Reshaping a minibinder for an MqsA family antitoxin

The target is a type II toxin-antitoxin system MqsA family antitoxin from an unclassified Massilia, possibly just one domain of it: MKCPFCESTDLVHDLRDLPYAYKGSATTFEGIEGHFCRGCREGILTPRALGQFGQLAMEFRRKVDAGVG

The starting design is a 78-residue minibinder: QSYLEYALRGFMENRDDEHLKQVLYAAEMEGDLKKVLEKLGVSEEEFIEAVEEVVRNNPHSPIVRRVGEKLIEILRAQ

In silico complex, binder last:
């Protein structure tokens, strides 16, 4: 597994907080599991974490569309 | 279902920069992006349009631009 930006193979399995933005609103999803590059902080999410991220993103978009700040 | 398939499905549903990044990472890890697009019933044209939409919506992100360019290169290299 290689980081597509810095080409490092030095990725660590970790839990990271990931930002998400929609229509000028922003939030942070905590504890997202993945393999993250030590240098550039980009990473590949586990299958479970990607599913969780998608659900959280959909819920956030619905709140923003409904006007809940 | 493969990780690339899962990431691609999420990308087409959400069309955001984080999902775009995950599709690239999965495509480089597993390969065969065209095959997974065909399996999901997503045309290459439709996929490229979605990629370009995300890039346009993130004009100040060189990372998003580079990710989009790499994905299109992967498609064209097959």
């Amino acid at each position: 597994m290689k980081c597509p930006f810095c080409e490092s193979t030095d990725l660590v399995h970790d839990l990271r907080d990931l930002p998400y933005a929609y229509k000028g609103s922003a939030t942070t999803f905590e504890g997202i599991e993945g393999h993250f590059c030590r240098g550039c902080r980009e990473g590949i999410l586990t299958p479970r974490a990607l599913g969780q991220f998608g659900q959280l993103a959909m819920e956030f978009r619905r709140k923003v569309d409904a006007g809940v700040g | 279902q493969s990780y690339l398939e899962y990431a691609l499905r999420g990308f087409m549903e959400n069309r955001d920069d984080e999902h775009l990044k995950q599709v690239l990472y999965a495509a480089e890890m597993e390969g065969d992006l065209k095959k997974v697009l065909e399996k999901l019933g997503v045309s290459e044209e439709e996929f490229i349009e979605a990629v370009e939409e995300v890039v346009r919506n993130n004009p100040h992100s060189p990372i998003v631009r580079r990710v989009g360019e790499k994905l299109i290169e992967i498609l064209r290299a097959q």

The site on the target spans helical residues P47, L50, F53, G54, A57, M58 and R61, strand residues L18, Y20 and E42 through L45, and loop residues M1, P4, F5, C40 and T46. Every structure and outcome here is computed rather than measured. Each mutant is compared with the parent sequence, meaning the best design so far. At first that is the starting design, which has no reliable predicted placement on the target.

Q: True or false: K21->Y, in the binder's second helix, weakens predicted binding.

A: True, it becomes weaker. A positive charge gives way to an aromatic ring, but neither version docks convincingly, so contacts cannot explain the loss.

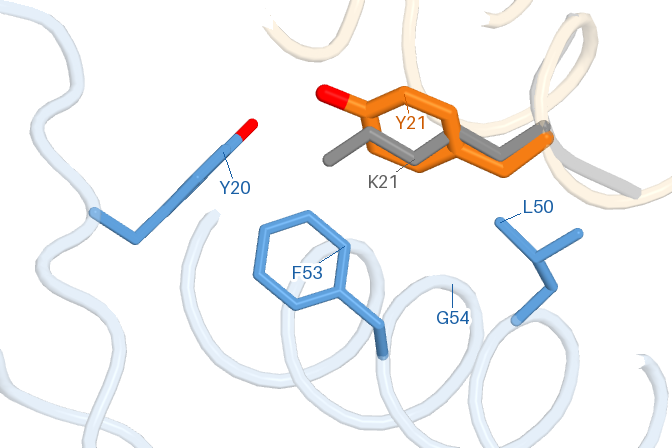
K21->Y near target Y20, L50, F53 and G54, with the old binder laid onto the new pose, the old side chain gray, the new one orange and target residues blue. Throughout, dashed lines are the polar contacts of just the one model drawn; the description keeps to bonds found in a majority of the models.

Q: If the H19->M mutant were made, would it be expected to lose grip on the target?

A: No, its predicted grip stays about the same. A flexible, greasy side chain here in helix 2 leaves the placement unresolved, and H19 stays.

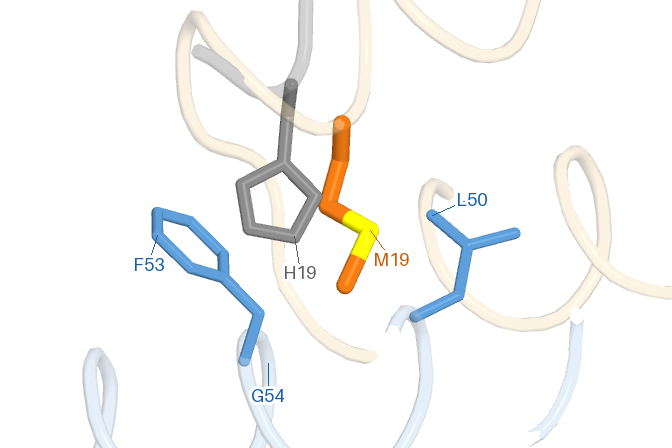
H19->M beside target L50, F53 and G54.

Q: Would D16->K hurt the binder's modelled grip?

A: Yes, it would weaken predicted binding. The swap reverses a charge in the loop between helices 1 and 2, though there is no trustworthy pose to show what the lysine meets.

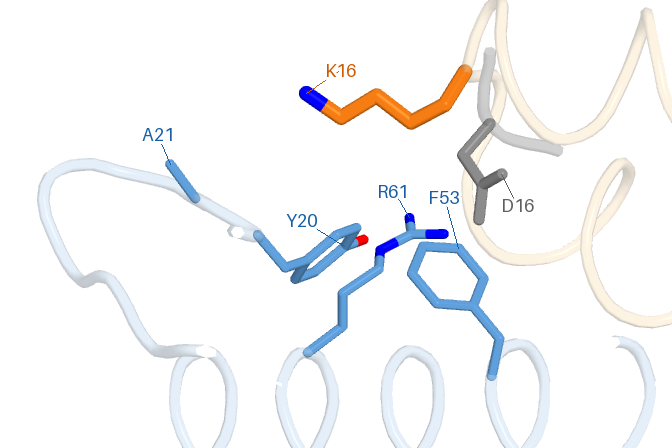
D16->K with target Y20, A21, F53 and R61.

Q: True or false: combining A7->I, H19->L, L24->M and M29->Y makes a weaker predicted binder.

A: True, computed binding falls. These largely hydrophobic replacements in helices 1 and 2 do not settle the binder, and their effects cannot be separated.

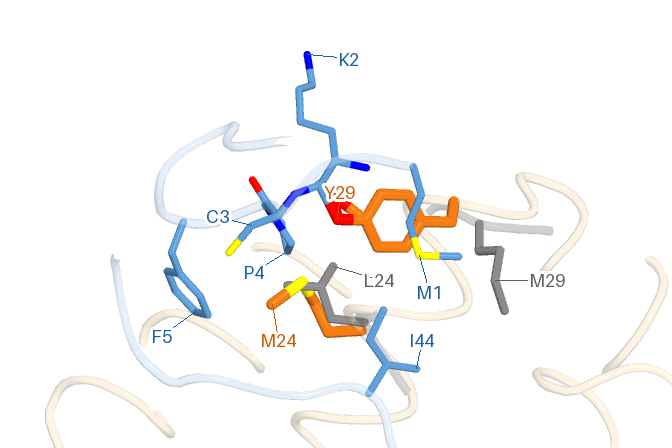
M29->Y and L24->M near target M1, K2, C3, P4, F5 and I44.

Q: If the loop carried D16->E, would the binder's predicted grip loosen?

A: No, it stays about level. The longer acid does have definable contacts: a hydrogen bond to target Y20, packing against Y20 and F53, and a salt bridge to R61. That nearby arginine may explain why lysine fares worse here. Without a clear gain, the parent sequence keeps D16.

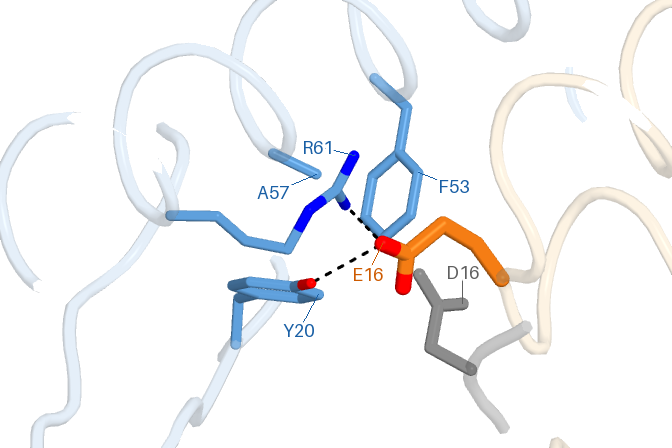
D16->E among target Y20, F53, A57 and R61.

Q: Would Y3->I, A7->L, N14->D and K21->N together hurt computed binding?

A: Yes, they are predicted to weaken it. Three swaps fall in helix 1 and one in helix 2, and with the docking uncertain, none can be singled out.

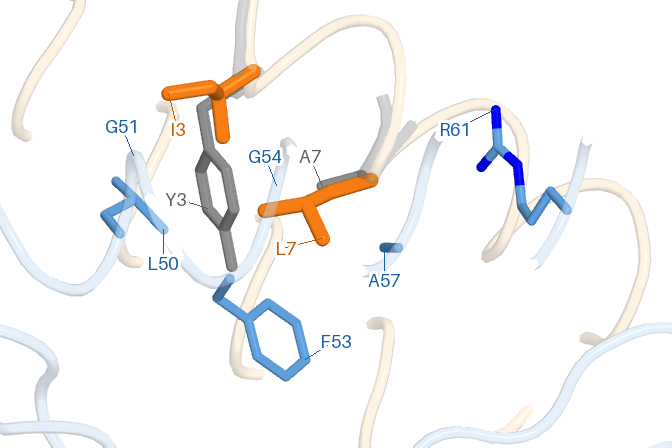
Y3->I and A7->L near target L50, G51, F53, G54, A57 and R61, with the old binder overlaid on the new pose.

Q: True or false: Y3->F, K21->A, Q22->W and R66->Q together lower predicted affinity.

A: True, it drops. The set strips polar or charged groups from helices 1, 2 and 5, but offers no dependable contacts to interpret.

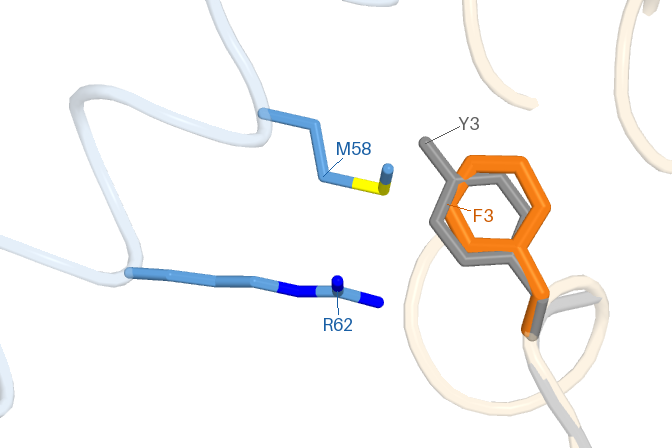
Y3->F near target M58 and R62, with the old binder overlaid on the new pose.

Q: If Y25->H were made in helix 2, would the modelled grip slip?

A: No, it is essentially unchanged. The smaller, more polar ring rests against target I44, but brings no clear advantage, so tyrosine remains.

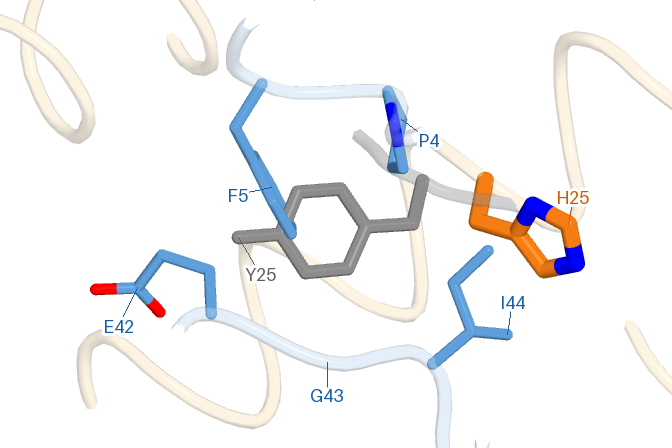
Y25->H beside target P4, F5, E42, G43 and I44.

Q: Would Y3->I, Y6->T, E28->V and I63->Y hurt the predicted grip?

A: No, computed binding holds steady. Helix 1 loses two rings, helix 2 loses an acid and helix 5 gains a ring, yet the binder's position stays uncertain. The set is dropped.

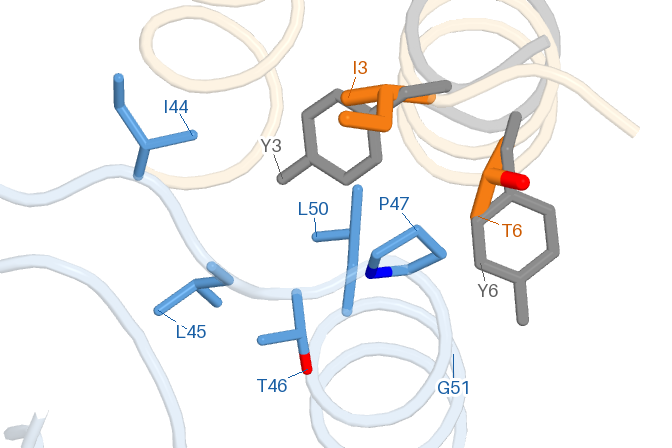
Y3->I and Y6->T with target I44 through P47, L50 and G51.

Q: True or false: K70->Q makes the design a weaker predicted binder.

A: False; its computed binding barely shifts. Removing this charge from helix 5 yields no settled pose, and the parent sequence is still the starting design.

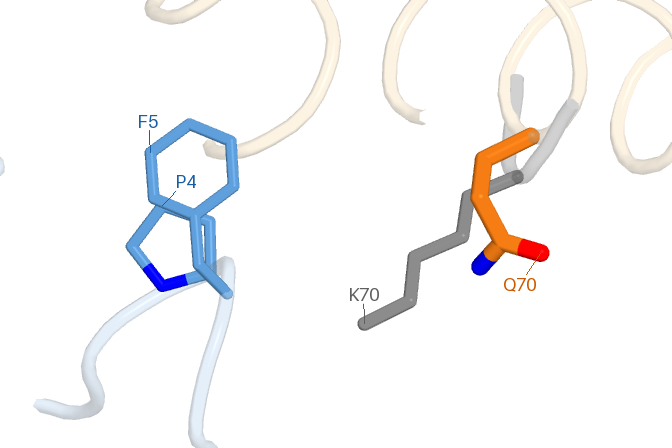
K70->Q near target P4 and F5.

Q: If Y3->E, Y6->F, A7->N and D16->R were combined, would the binder be expected to lose grip?

A: Yes, its predicted grip would loosen. A positive charge at loop position 16 again accompanies a loss, but three swaps in helix 1 and an unreliable pose leave the cause open.

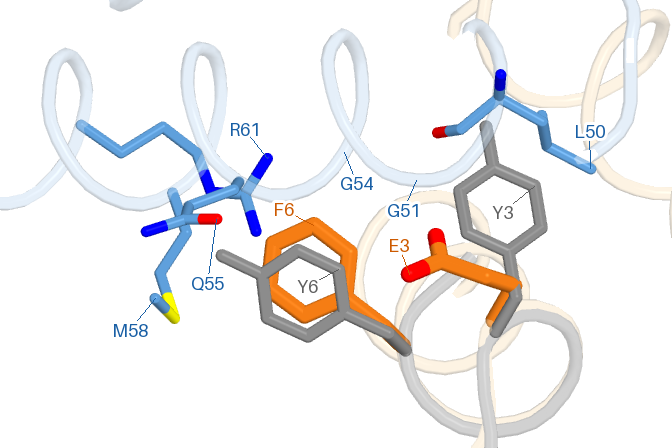
Y3->E and Y6->F near target L50, G51, G54, Q55, M58 and R61, with the old binder overlaid on the new pose.

Q: Would Y6->L hurt the binder's modelled grip?

A: No, it is predicted to improve it greatly. The binder now takes a defined position, with L6 in helix 1 nestled against target P47 and L50. Leucine probably fits this nonpolar patch better than the bulkier tyrosine with its polar tip. The earlier threonine and phenylalanine came with other swaps, so they are not clean comparisons. This mutant becomes the parent sequence.

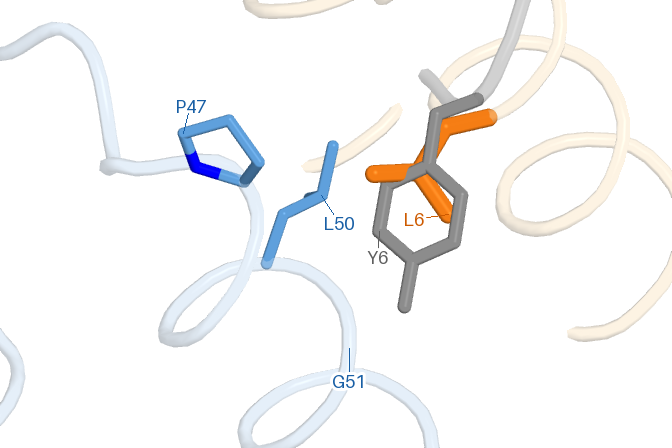
Y6->L beside target P47, L50 and G51.

Q: True or false: Q22->E weakens predicted binding.

A: True, and by a lot. In the parent sequence, Q22 reaches from helix 2 to hydrogen bond with the backbone of target G43 and L45 while touching L45 and L50. The mutant no longer docks reliably. Glutamate has nearly the same shape but lacks glutamine's hydrogen bond donor, so it likely breaks that pairing and puts a charge on a greasy surface.

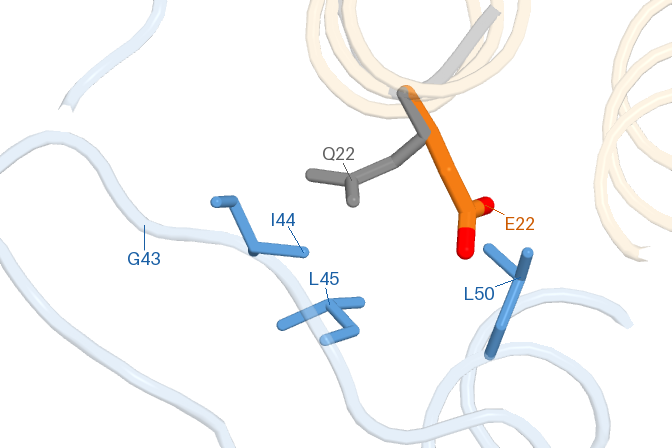
Q22->E with target G43, I44, L45 and L50, the mutant laid onto the earlier design's pose.

Q: If H19->L were made on its own, would the computed grip loosen?

A: Yes, it is predicted to loosen. Both side chains lie against target F53. Elsewhere, binder A7 gains contact with target L50, and binder N14 gains a hydrogen bond to the target's G54 backbone and contact with M58. These contacts do not explain the loss, a reminder that more contacts need not mean a better design.

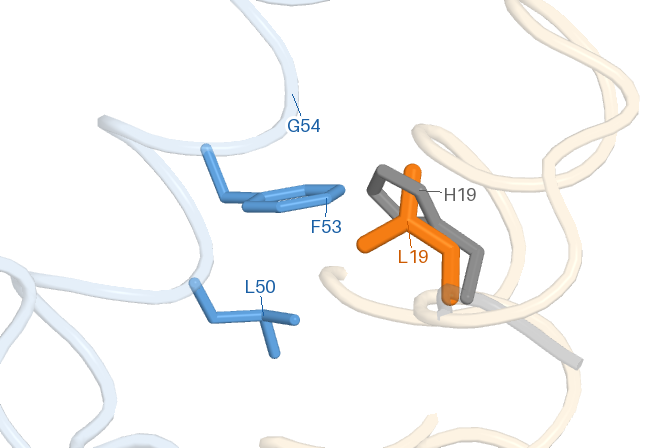
H19->L beside target L50, F53 and G54.

Q: Would Y3->I alone hurt the predicted grip?

A: Yes, it would weaken computed binding. Y3, in helix 1, hydrogen bonds to the backbone of target L45 and leans on P47 and L50. Isoleucine keeps only the P47 contact, suggesting that tyrosine's reach and hydroxyl are useful here.

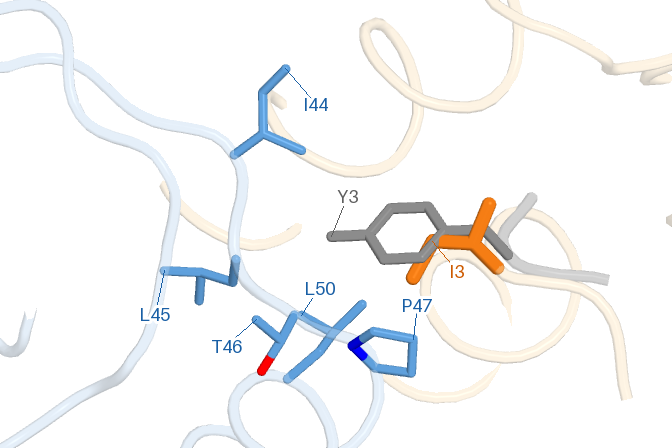
Y3->I with target I44 through P47 and L50.

Q: True or false: L6->M, D16->N, E18->D and Q22->E together make a weaker predicted binder.

A: True, a much weaker one. In the parent sequence, L6 meets target P47 and L50, D16 hydrogen bonds to target Y20, E18 touches target F53, and Q22 holds the target's strand backbone. The mutant loses any dependable placement. Q22->E does similar damage alone and could account for this, leaving the other swaps unjudged.

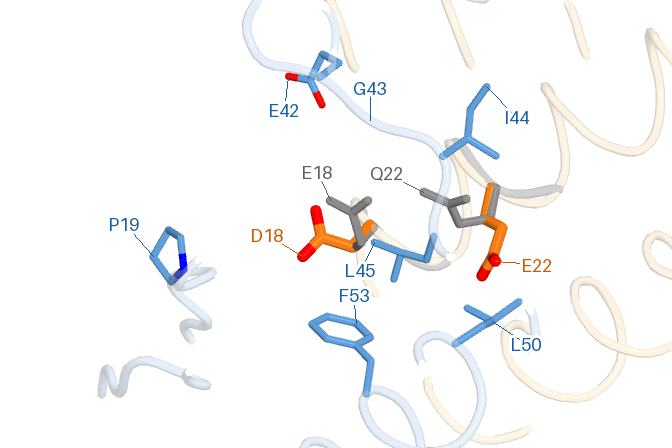
Q22->E and E18->D near target P19, E42 through L45, L50 and F53, the mutant laid onto the earlier design's pose.

Q: If the E18->M mutant were made, would it be expected to lose grip?

A: No, its predicted grip would tighten sharply. E18, in helix 2, touches target F53 but sits close to another acid, target E42. Methionine keeps the F53 contact and adds target L45, while binder N14 now rests against target R61. The gain plausibly comes from relieving charge repulsion and covering hydrophobic surface. M18 joins L6 in the parent sequence.

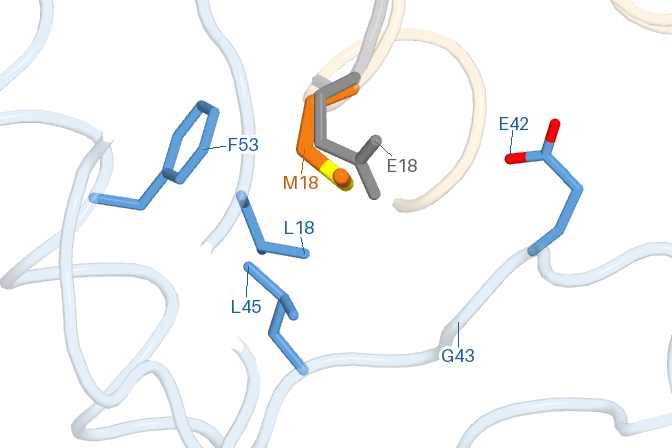
E18->M among target L18, E42, G43, L45 and F53.

Q: Would E13->V, N14->L, L24->Y and K35->R hurt the modelled grip?

A: No, they are predicted to improve it. In helix 1, V13 meets target M58, whereas E13 made a backbone hydrogen bond to target R61. N14 touched and hydrogen bonded to R61; L14 bonds to it through the backbone and spreads across target G54, A57, M58 and R61. In helix 2, Y24 reaches target P4 and F5, where leucine had no lasting contact. Position 35, in helix 3, makes no steady contact either way. Broader nonpolar packing is the likely benefit, though no single swap can claim it. All four are kept.

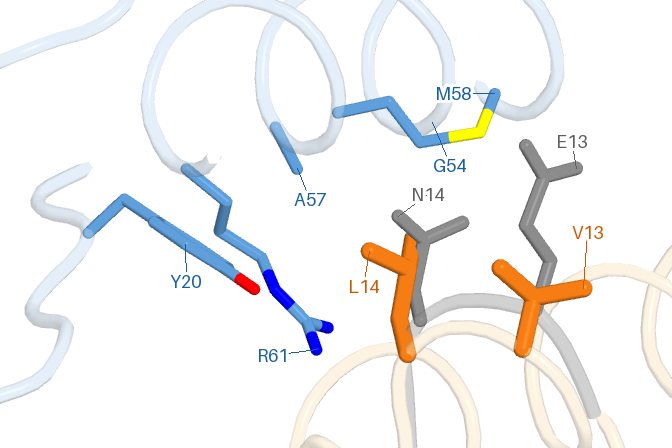
N14->L and E13->V with target Y20, G54, A57, M58 and R61.

The best design carries Y6->L, E13->V, N14->L, E18->M, L24->Y and K35->R. It has a confidently modelled interface and far better predicted binding than the start: QSYLELALRGFMVLRDDMHLKQVYYAAEMEGDLKRVLEKLGVSEEEFIEAVEEVVRNNPHSPIVRRVGEKLIEILRAQ

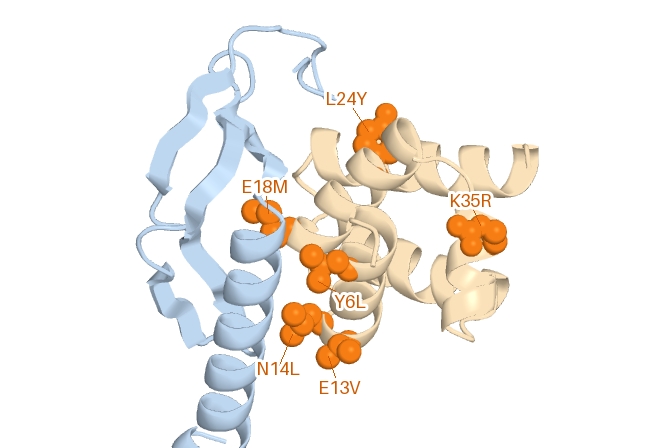
The final complex, with the target pale blue, the binder pale orange and side chains that differ from the start as orange spheres.

The predictions favor a binder that covers this target's hydrophobic surface while keeping well-placed hydrogen bonds. The clearest gains come from leucine at binder position 6, against target P47 and L50, and methionine at 18, against target L45 and F53. Single swaps also support keeping binder Y3 and Q22, which bond to the target's strand backbone, and H19 beside target F53.

With less direct evidence, they favor nonpolar side chains at 13 and 14 near target M58, an aromatic ring at 24 over target P4 and F5, and an acid at 16 near target Y20 and R61. Binder K21 forms a salt bridge with target E42, binder Y25 covers target P4 and I44, and binder I63, R66 and V67 gather around target F5.

The predictions argue against glutamate at 18 or 22, a positive charge at 16, and tyrosine at 6. They also discourage adding hydrophobic residues indiscriminately: isoleucine at 3 and leucine at 19 each weaken computed binding, even though both still touch the target.